# Substitutions in a minibinder against phosphoribosylglycinamide formyltransferase

Target, phosphoribosylglycinamide formyltransferase from an Acidobacteriota bacterium (possibly a single domain): MSKLQKSEEREERVLAKLREICLALPGAREVRTWGHPTFQAGKKSFAVLEQYNGHLCICFKATLALQQLLIEDPRFFKSPYIGHQGWVSLIADRRPNWKEVQRLVRESHSLVSLFKPRSRMA

Starting minibinder, 92 residues: NNSSLGNLSPEETYRKVIEMIDEEIERVKRESGDERIIRSLSSLKEELKGYERMSPEEAIEILKKLVEKYPELEDFLEPLGMFFMFNIKEFQ

Predicted structure:
Amino acid sequence: MSKLQKSEEREERVLAKLREICLALPGAREVRTWGHPTFQAGKKSFAVLEQYNGHLCICFKATLALQQLLIEDPRFFKSPYIGHQGWVSLIADRRPNWKEVQRLVRESHSLVSLFKPRSRMA
Amino acid sequence: NNSSLGNLSPEETYRKVIEMIDEEIERVKRESGDERIIRSLSSLKEELKGYERMSPEEAIEILKKLVEKYPELEDFLEPLGMFFMFNIKEFQ
Repeated sequence: MSKLQKSEEREERVLAKLREICLALPGAREVRTWGHPTFQAGKKSFAVLEQYNGHLCICFKATLALQQLLIEDPRFFKSPYIGHQGWVSLIADRRPNWKEVQRLVRESHSLVSLFKPRSRMA
Repeated sequence: NNSSLGNLSPEETYRKVIEMIDEEIERVKRESGDERIIRSLSSLKEELKGYERMSPEEAIEILKKLVEKYPELEDFLEPLGMFFMFNIKEFQ
């Protein structure tokens, strides 16, 4: 299996799991933004799957405070061009911690929703 | 095609951004008629005339300025930033 074929299979597996997480959220839908899988609540994006500098990345929105905390871990970095708006990129070349991704994506969805659900302690 | 290849020229990128602004102006007119937003979008369009070709570094600097200068355009500046992220690549 070629390196390109392995990369495409990894992206497909990551996308399938990201879909499961994202599309379970209220009002969520999948679109393509310039060919990139994008998950929106209403007109606002809360998660994106893309390739950046040769890395497969899961991108999501955070508060600026959470962003600053997350980027202390080298798996995360400020998303290019949109990072000052709270966007964070998680490197997903290797299998991500899906419970962590689920929590971060749920928070992103909450941040962009027109009618935010109240946070729960679970 | 494969989005990692960066398929738009700098000039095509500029034209698409202007198209996005014009579409947003029309949407705001239809939905709210908010004259402040319309004026801010028009001002944004005028400022971009100096950037008909953009390097990745220029795009970053432009977007930083635009977010600070036009906080009222948040609903538009995010899609614009994503457009830059996807189409103006090679950040080392």

The target site combined hydrophobic side chains (Trp34, Val48, Tyr81, Ile82, Trp87) with positively charged ones (Lys43, Lys44, Lys61). Binder helix 4 lay against its strands and loops, helix 3 met the target's Tyr81 loop, and helix 1 reached target Trp34 and Lys43. All structures and binding effects here are model predictions, not experimental findings.

## Round 1: Phe84Ala

Predicted affinity with Phe84Ala declined from that of the starting design, which remained the running best. The helix 4 phenylalanine had rested against target Tyr81, and the variant could not be placed reliably. In this background, the aromatic contact may have helped seat the binder.

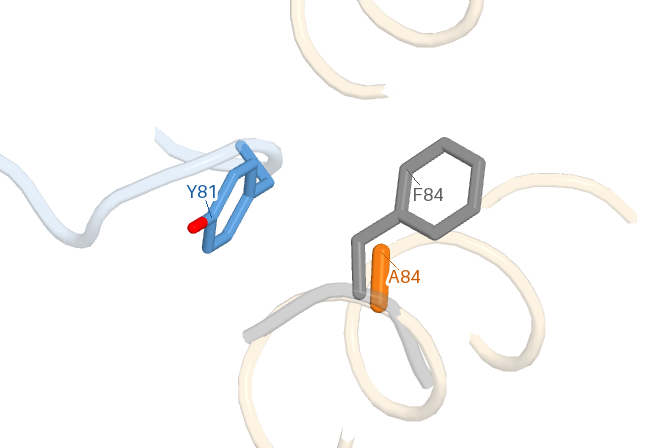
Phe84Ala beside target Tyr81, with the old side chain gray, the new one orange and the target blue. Only one of the repeated predictions is pictured each time, with dashes for its possible hydrogen bonds; the text counts only contacts that most of the models share.

## Round 2: Met82Ile

The model suggested that Met82Ile left affinity lower than before. Met82, in helix 4, had contacted target Ser45, Ile82 and Trp87. The variant gave no dependable pose and was dropped; a shorter, branched side chain probably fits this surface less well than flexible methionine.

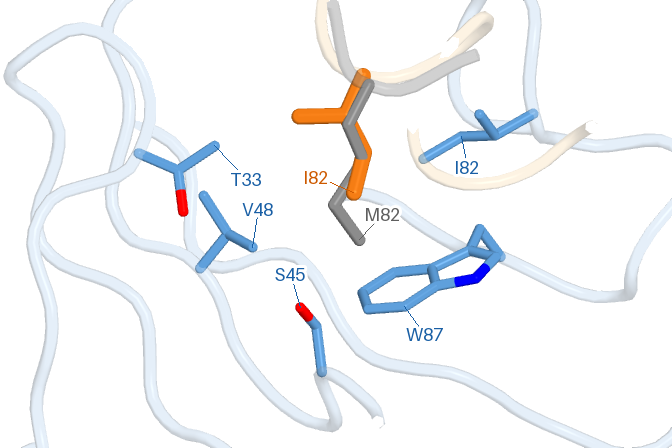
Met82Ile with target Ser45, Ile82 and Trp87.

## Round 3: Phe84Ala and Glu90Met

In silico, affinity with Phe84Ala and Glu90Met fell far below the running best, and the binding mode was unresolved. The ring facing target Tyr81 was again removed, along with a loop glutamate that had only grazed target Asn53. That marginal contact did not explain the steeper decline.

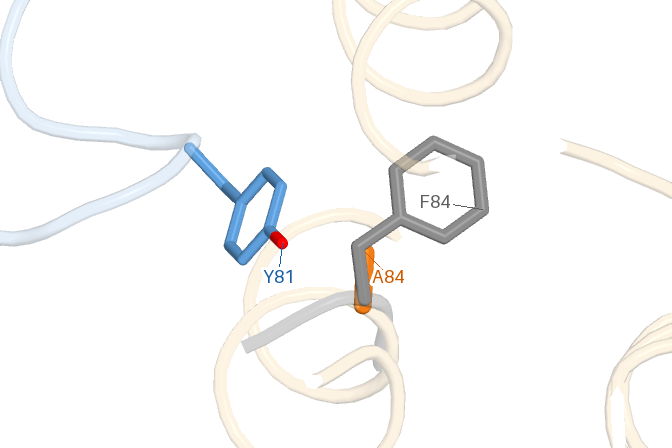
Phe84Ala next to target Tyr81.

## Round 4: Asn87Gly

The affinity prediction for Asn87Gly was a decline from the running best. This helix 4 position made only glancing contact with target Trp34 before and after, but the pose shifted. Binder Phe86 gained target Cys59, while binder Lys16, Leu63 and Val67 lost target Trp34, Tyr81 and His84, respectively. Glycine may have loosened the helix.

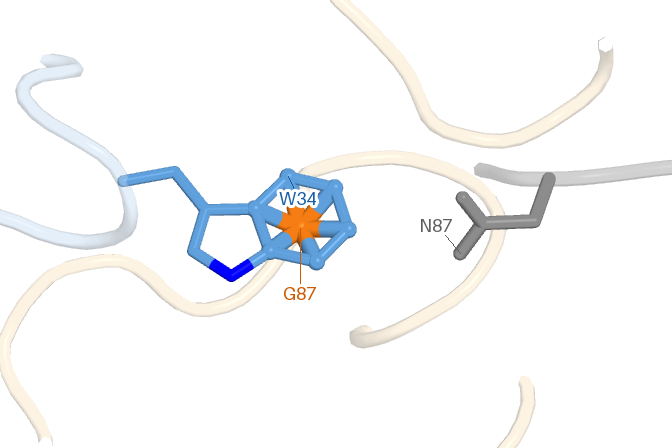
Asn87Gly near target Trp34, with the old binder laid onto the new pose.

## Round 5: Phe83Leu and Ile88Arg

The model put affinity far lower after Phe83Leu and Ile88Arg, and found no convincing complex. Phe83 in helix 4 had leaned on target Trp34, and loop residue Ile88 had made a backbone hydrogen bond to target Tyr81. Either lost aromatic packing or the added charge could have been responsible.

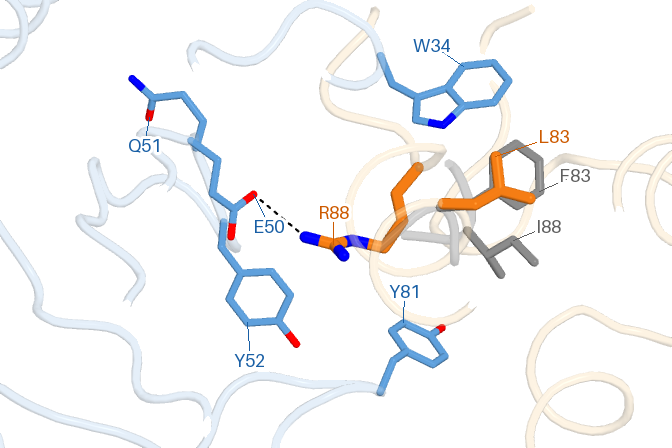
Ile88Arg and Phe83Leu with target Trp34, Glu50, Tyr52 and Tyr81.

## Round 6: Ile60Gln

In silico, the Ile60Gln variant's affinity improved, making it the running best. This helix 3 residue stayed against target Tyr81 and added a hydrogen bond to its backbone, although binder Glu74 lost its salt bridge to target Lys44. An amide plausibly suits this spot because it can both pack and meet polar backbone atoms.

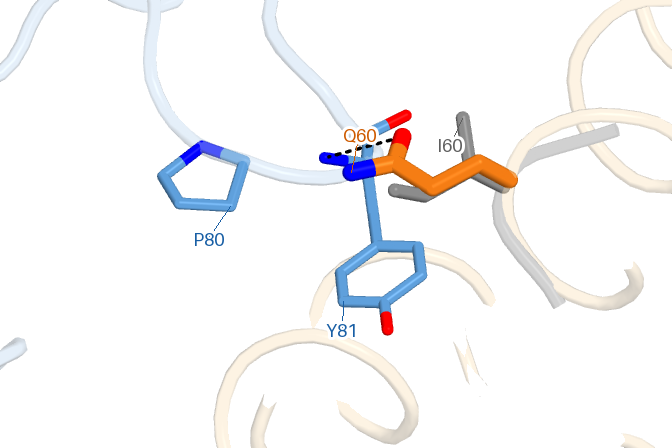
Ile60Gln with target Pro80 and Tyr81.

## Round 7: Leu63Met, Leu77Asn, Glu78Lys and Lys89Arg

Predicted affinity with Leu63Met, Leu77Asn, Glu78Lys and Lys89Arg dropped sharply from the running best, leaving the pose uncertain. Glu78 in helix 4 had formed a salt bridge with target Lys61 and a hydrogen bond with target Trp87, so a lysine there was probably repelled. Its effect was not isolated: binder Leu63 had contacted target Tyr81 and His84, binder Leu77 had brushed target Gln85, and binder Lys89 had paired with target Glu50.

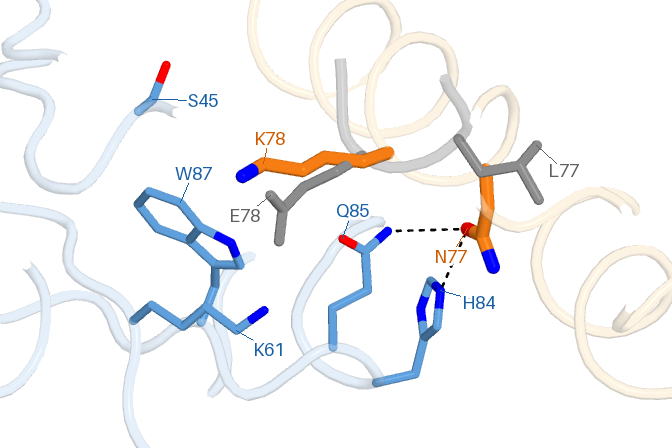
Glu78Lys and Leu77Asn with target Lys61, Gln85 and Trp87.

## Round 8: Glu31Ile and Glu78Met

The model suggested that Glu31Ile with Glu78Met left affinity much lower, with no trustworthy placement. Glu31 in helix 1 had paired with target Lys43, and binder Glu78 with target Lys61. Neither nonpolar replacement can form a salt bridge, which may account for the decline.

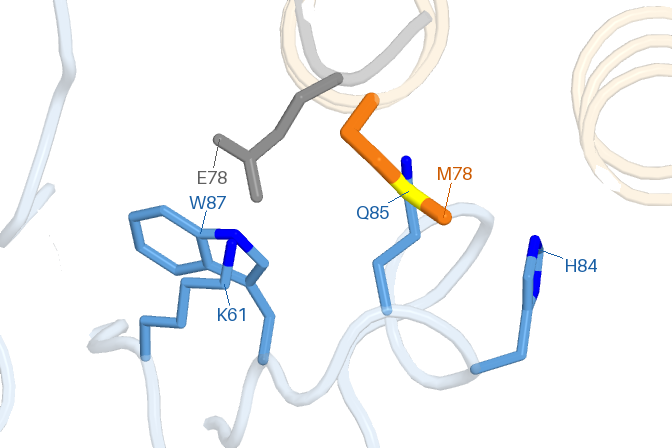
Glu78Met near target Lys61 and Trp87, with the variant laid onto the earlier pose.

## Round 9: Gln60Ile and Phe86His

In silico, affinity with Gln60Ile and Phe86His declined steeply, and no clear pose emerged. One substitution undid round 6. The other put a smaller, polar ring where helix 4 had nestled among target Thr33, Trp34, His36, Val48 and Glu50, a pocket that probably prefers a hydrophobic occupant.

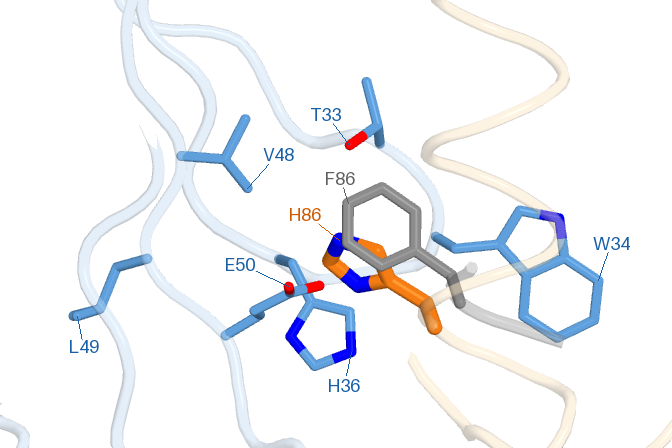
Phe86His with target Thr33, Trp34, His36, Val48 and Glu50.

## Round 10: Leu63Phe and Phe86Met

Predicted affinity with Leu63Phe and Phe86Met showed little departure from the running best, which was retained. Binder Met86 kept the pocket contacts except target Glu50, suggesting that a ring was not essential, and Phe63 in helix 3 kept target Tyr81 but lost His84. Binder Lys89 gained target Tyr52. The binder also lost Gln60's hydrogen bond, Val67's packing with target Gln85 and Ile88's with target Tyr81.

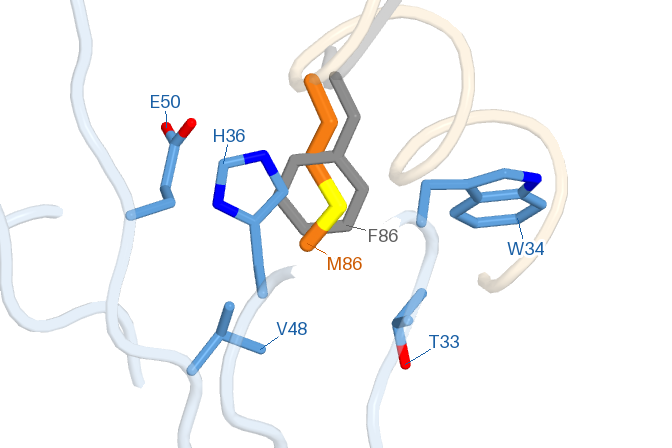
Phe86Met with target Thr33, Trp34, His36, Val48 and Glu50.

## Round 11: Met85Gln, Phe86Met, Glu90Ile and Phe91Leu

The model put affinity far lower with Met85Gln, Phe86Met, Glu90Ile and Phe91Leu, and could not settle on a pose. Met85 in helix 4 had lain against target Glu50, Pro80 and Ile82. In the following binder loop, Glu90 had hydrogen-bonded to target Tyr52 and Phe91 had skimmed target Asn53. Since Met86 was tolerated in round 10, polarity at position 85 or the loop changes seemed likelier causes.

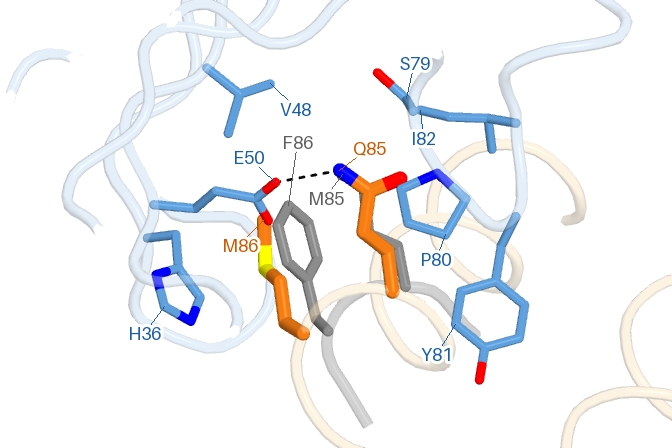
Met85Gln and Phe86Met with target Val48, Glu50, Pro80 and Ile82.

## Round 12: Ser4Asn, Val67Tyr, Phe84Gln and Phe91Met

In silico, affinity with Ser4Asn, Val67Tyr, Phe84Gln and Phe91Met fell far below the running best, without a reliable complex. Tyrosine may have crowded target His84 and Gln85, which Val67 had met from helix 3, while Phe84Gln removed the ring facing target Tyr81. Binder Ser4 and Phe91 had made little or no contact.

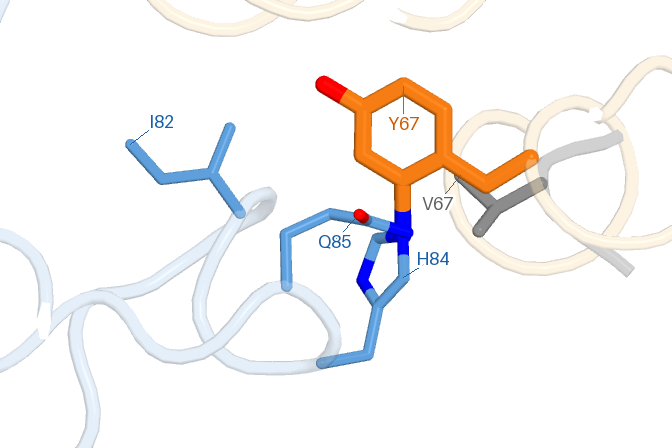
Val67Tyr with target Ile82, His84 and Gln85.

## Round 13: Ser3Ile and Met82Ile

The affinity prediction for Ser3Ile with Met82Ile was a decline from the running best. Binder Ile82 reached target Ile82 and Trp87 but not Ser45, consistent with the poorer fit inferred in round 2. Binder loop position 3 came just within reach of target Gly35, and binder Glu74 regained target Lys44.

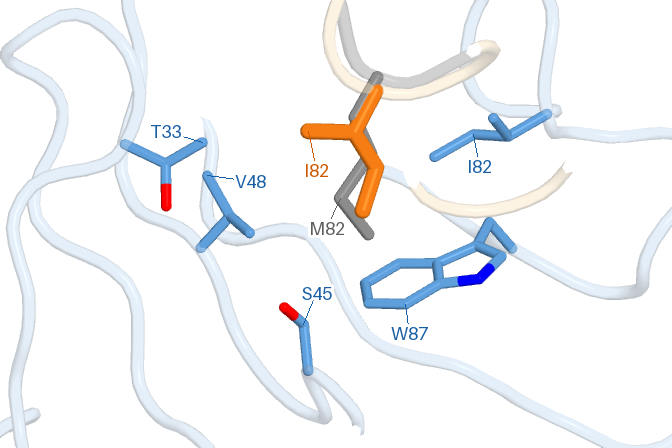
Met82Ile among target Ser45, Ile82 and Trp87.

## Round 14: Asn1Ser, Ser4Leu, Glu74Asp and Ile88Phe

The model suggested that Asn1Ser, Ser4Leu, Glu74Asp and Ile88Phe left affinity higher, and all were carried forward. The shorter acid at helix 4 position 74 paired with target Lys44 instead of Lys61. At target Tyr81, binder Phe88 kept the backbone hydrogen bond but not the packing, binder Pro56 gained a backbone hydrogen bond, and binder Gln60 lost its bond. Binder positions 1 and 4 made no stable contact, and no single substitution could be credited.

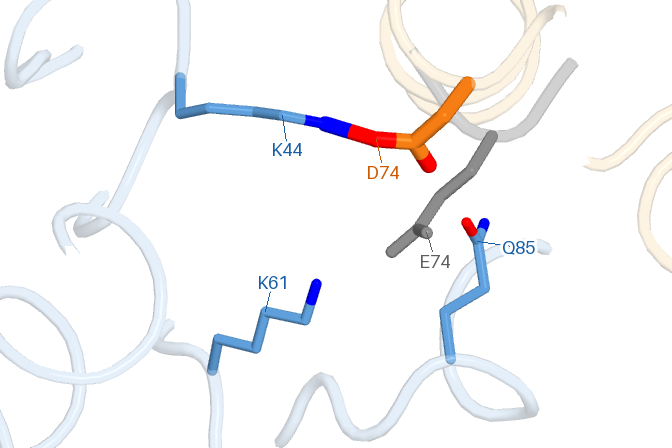
Glu74Asp with target Lys44, Lys61 and Gln85.

## Round 15: Gln60Ile

In silico, the Gln60Ile variant's affinity declined relative to the running best, so glutamine stayed. Both side chains touched target Tyr81, but binder Pro56 lost its hydrogen bond there and binder Met82 lost target Ser45. Glutamine was thus favored even without its own hydrogen bond, perhaps because it seated the binder better.

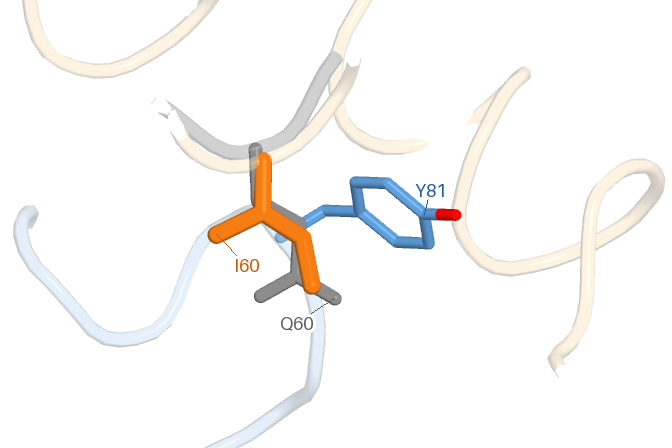
Gln60Ile beside target Tyr81.

## Round 16: Ser3Gln and Phe84Ala

Predicted affinity with Ser3Gln and Phe84Ala improved over the running best, and both were kept. Binder Ala84 still touched target Tyr81, and binder Gln60 recovered its hydrogen bond. In the binder's N-terminal loop, Gln3 now grazed target Trp34 and Gly35, and Leu4 settled against that glycine. The contrast with rounds 1 and 3 suggested that alanine's effect depended on Gln3 or on the substitutions already adopted.

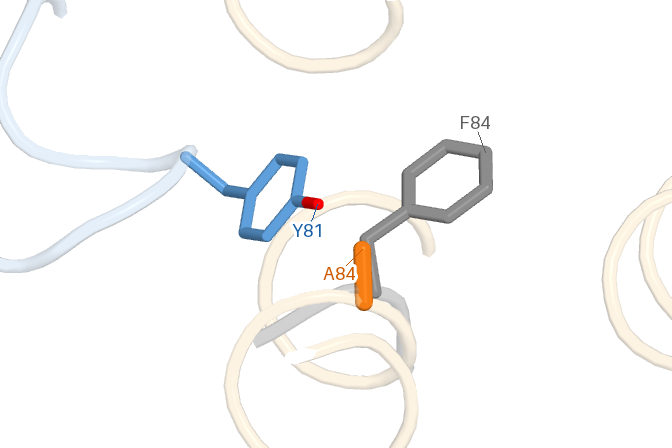
Phe84Ala with target Tyr81.

## Final design

The round 16 variant was the best overall, with a confidently modelled interface and predicted affinity far above the start. It carried Asn1Ser, Ser3Gln, Ser4Leu, Ile60Gln, Glu74Asp, Phe84Ala and Ile88Phe.

Final sequence: SNQLLGNLSPEETYRKVIEMIDEEIERVKRESGDERIIRSLSSLKEELKGYERMSPEEAQEILKKLVEKYPELDDFLEPLGMFAMFNFKEFQ

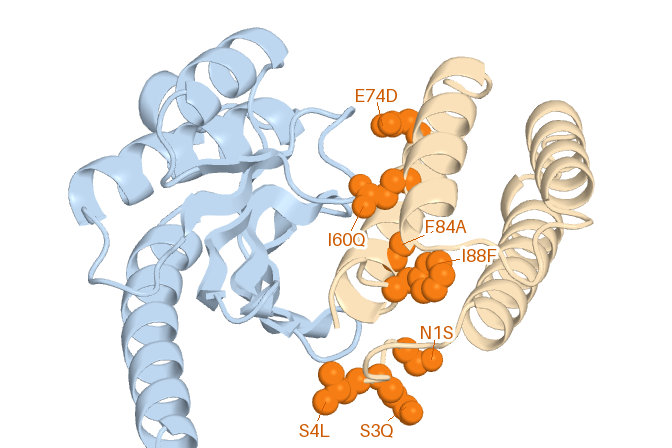
The final complex, with the target pale blue, the binder pale orange and side chains that differ from the start as orange spheres.

## What the target wants from a binder

The predictions favored a hydrophobic face on binder helix 4: unbranched Met82 against target Ser45, Ile82 and Trp87; Phe83 against target Trp34; Met85 against target Pro80 and Ile82; and phenylalanine, or possibly methionine, at 86 beside target Val48. Binder acids at 74, 75 and 78 complemented target Lys44 and Lys61, and binder Lys89 paired with target Glu50. Around target Tyr81, the favored arrangement was binder Gln60 with backbone hydrogen bonds from positions 56 and 88, while alanine at 84 suited only the final background.

The predictions disfavored isoleucine at binder positions 60 and 82, and glycine at 87. On evidence from combined substitutions only, they also argued against removing or reversing the charge at 78, polar residues at 85 or 86, and a bulky ring at 67.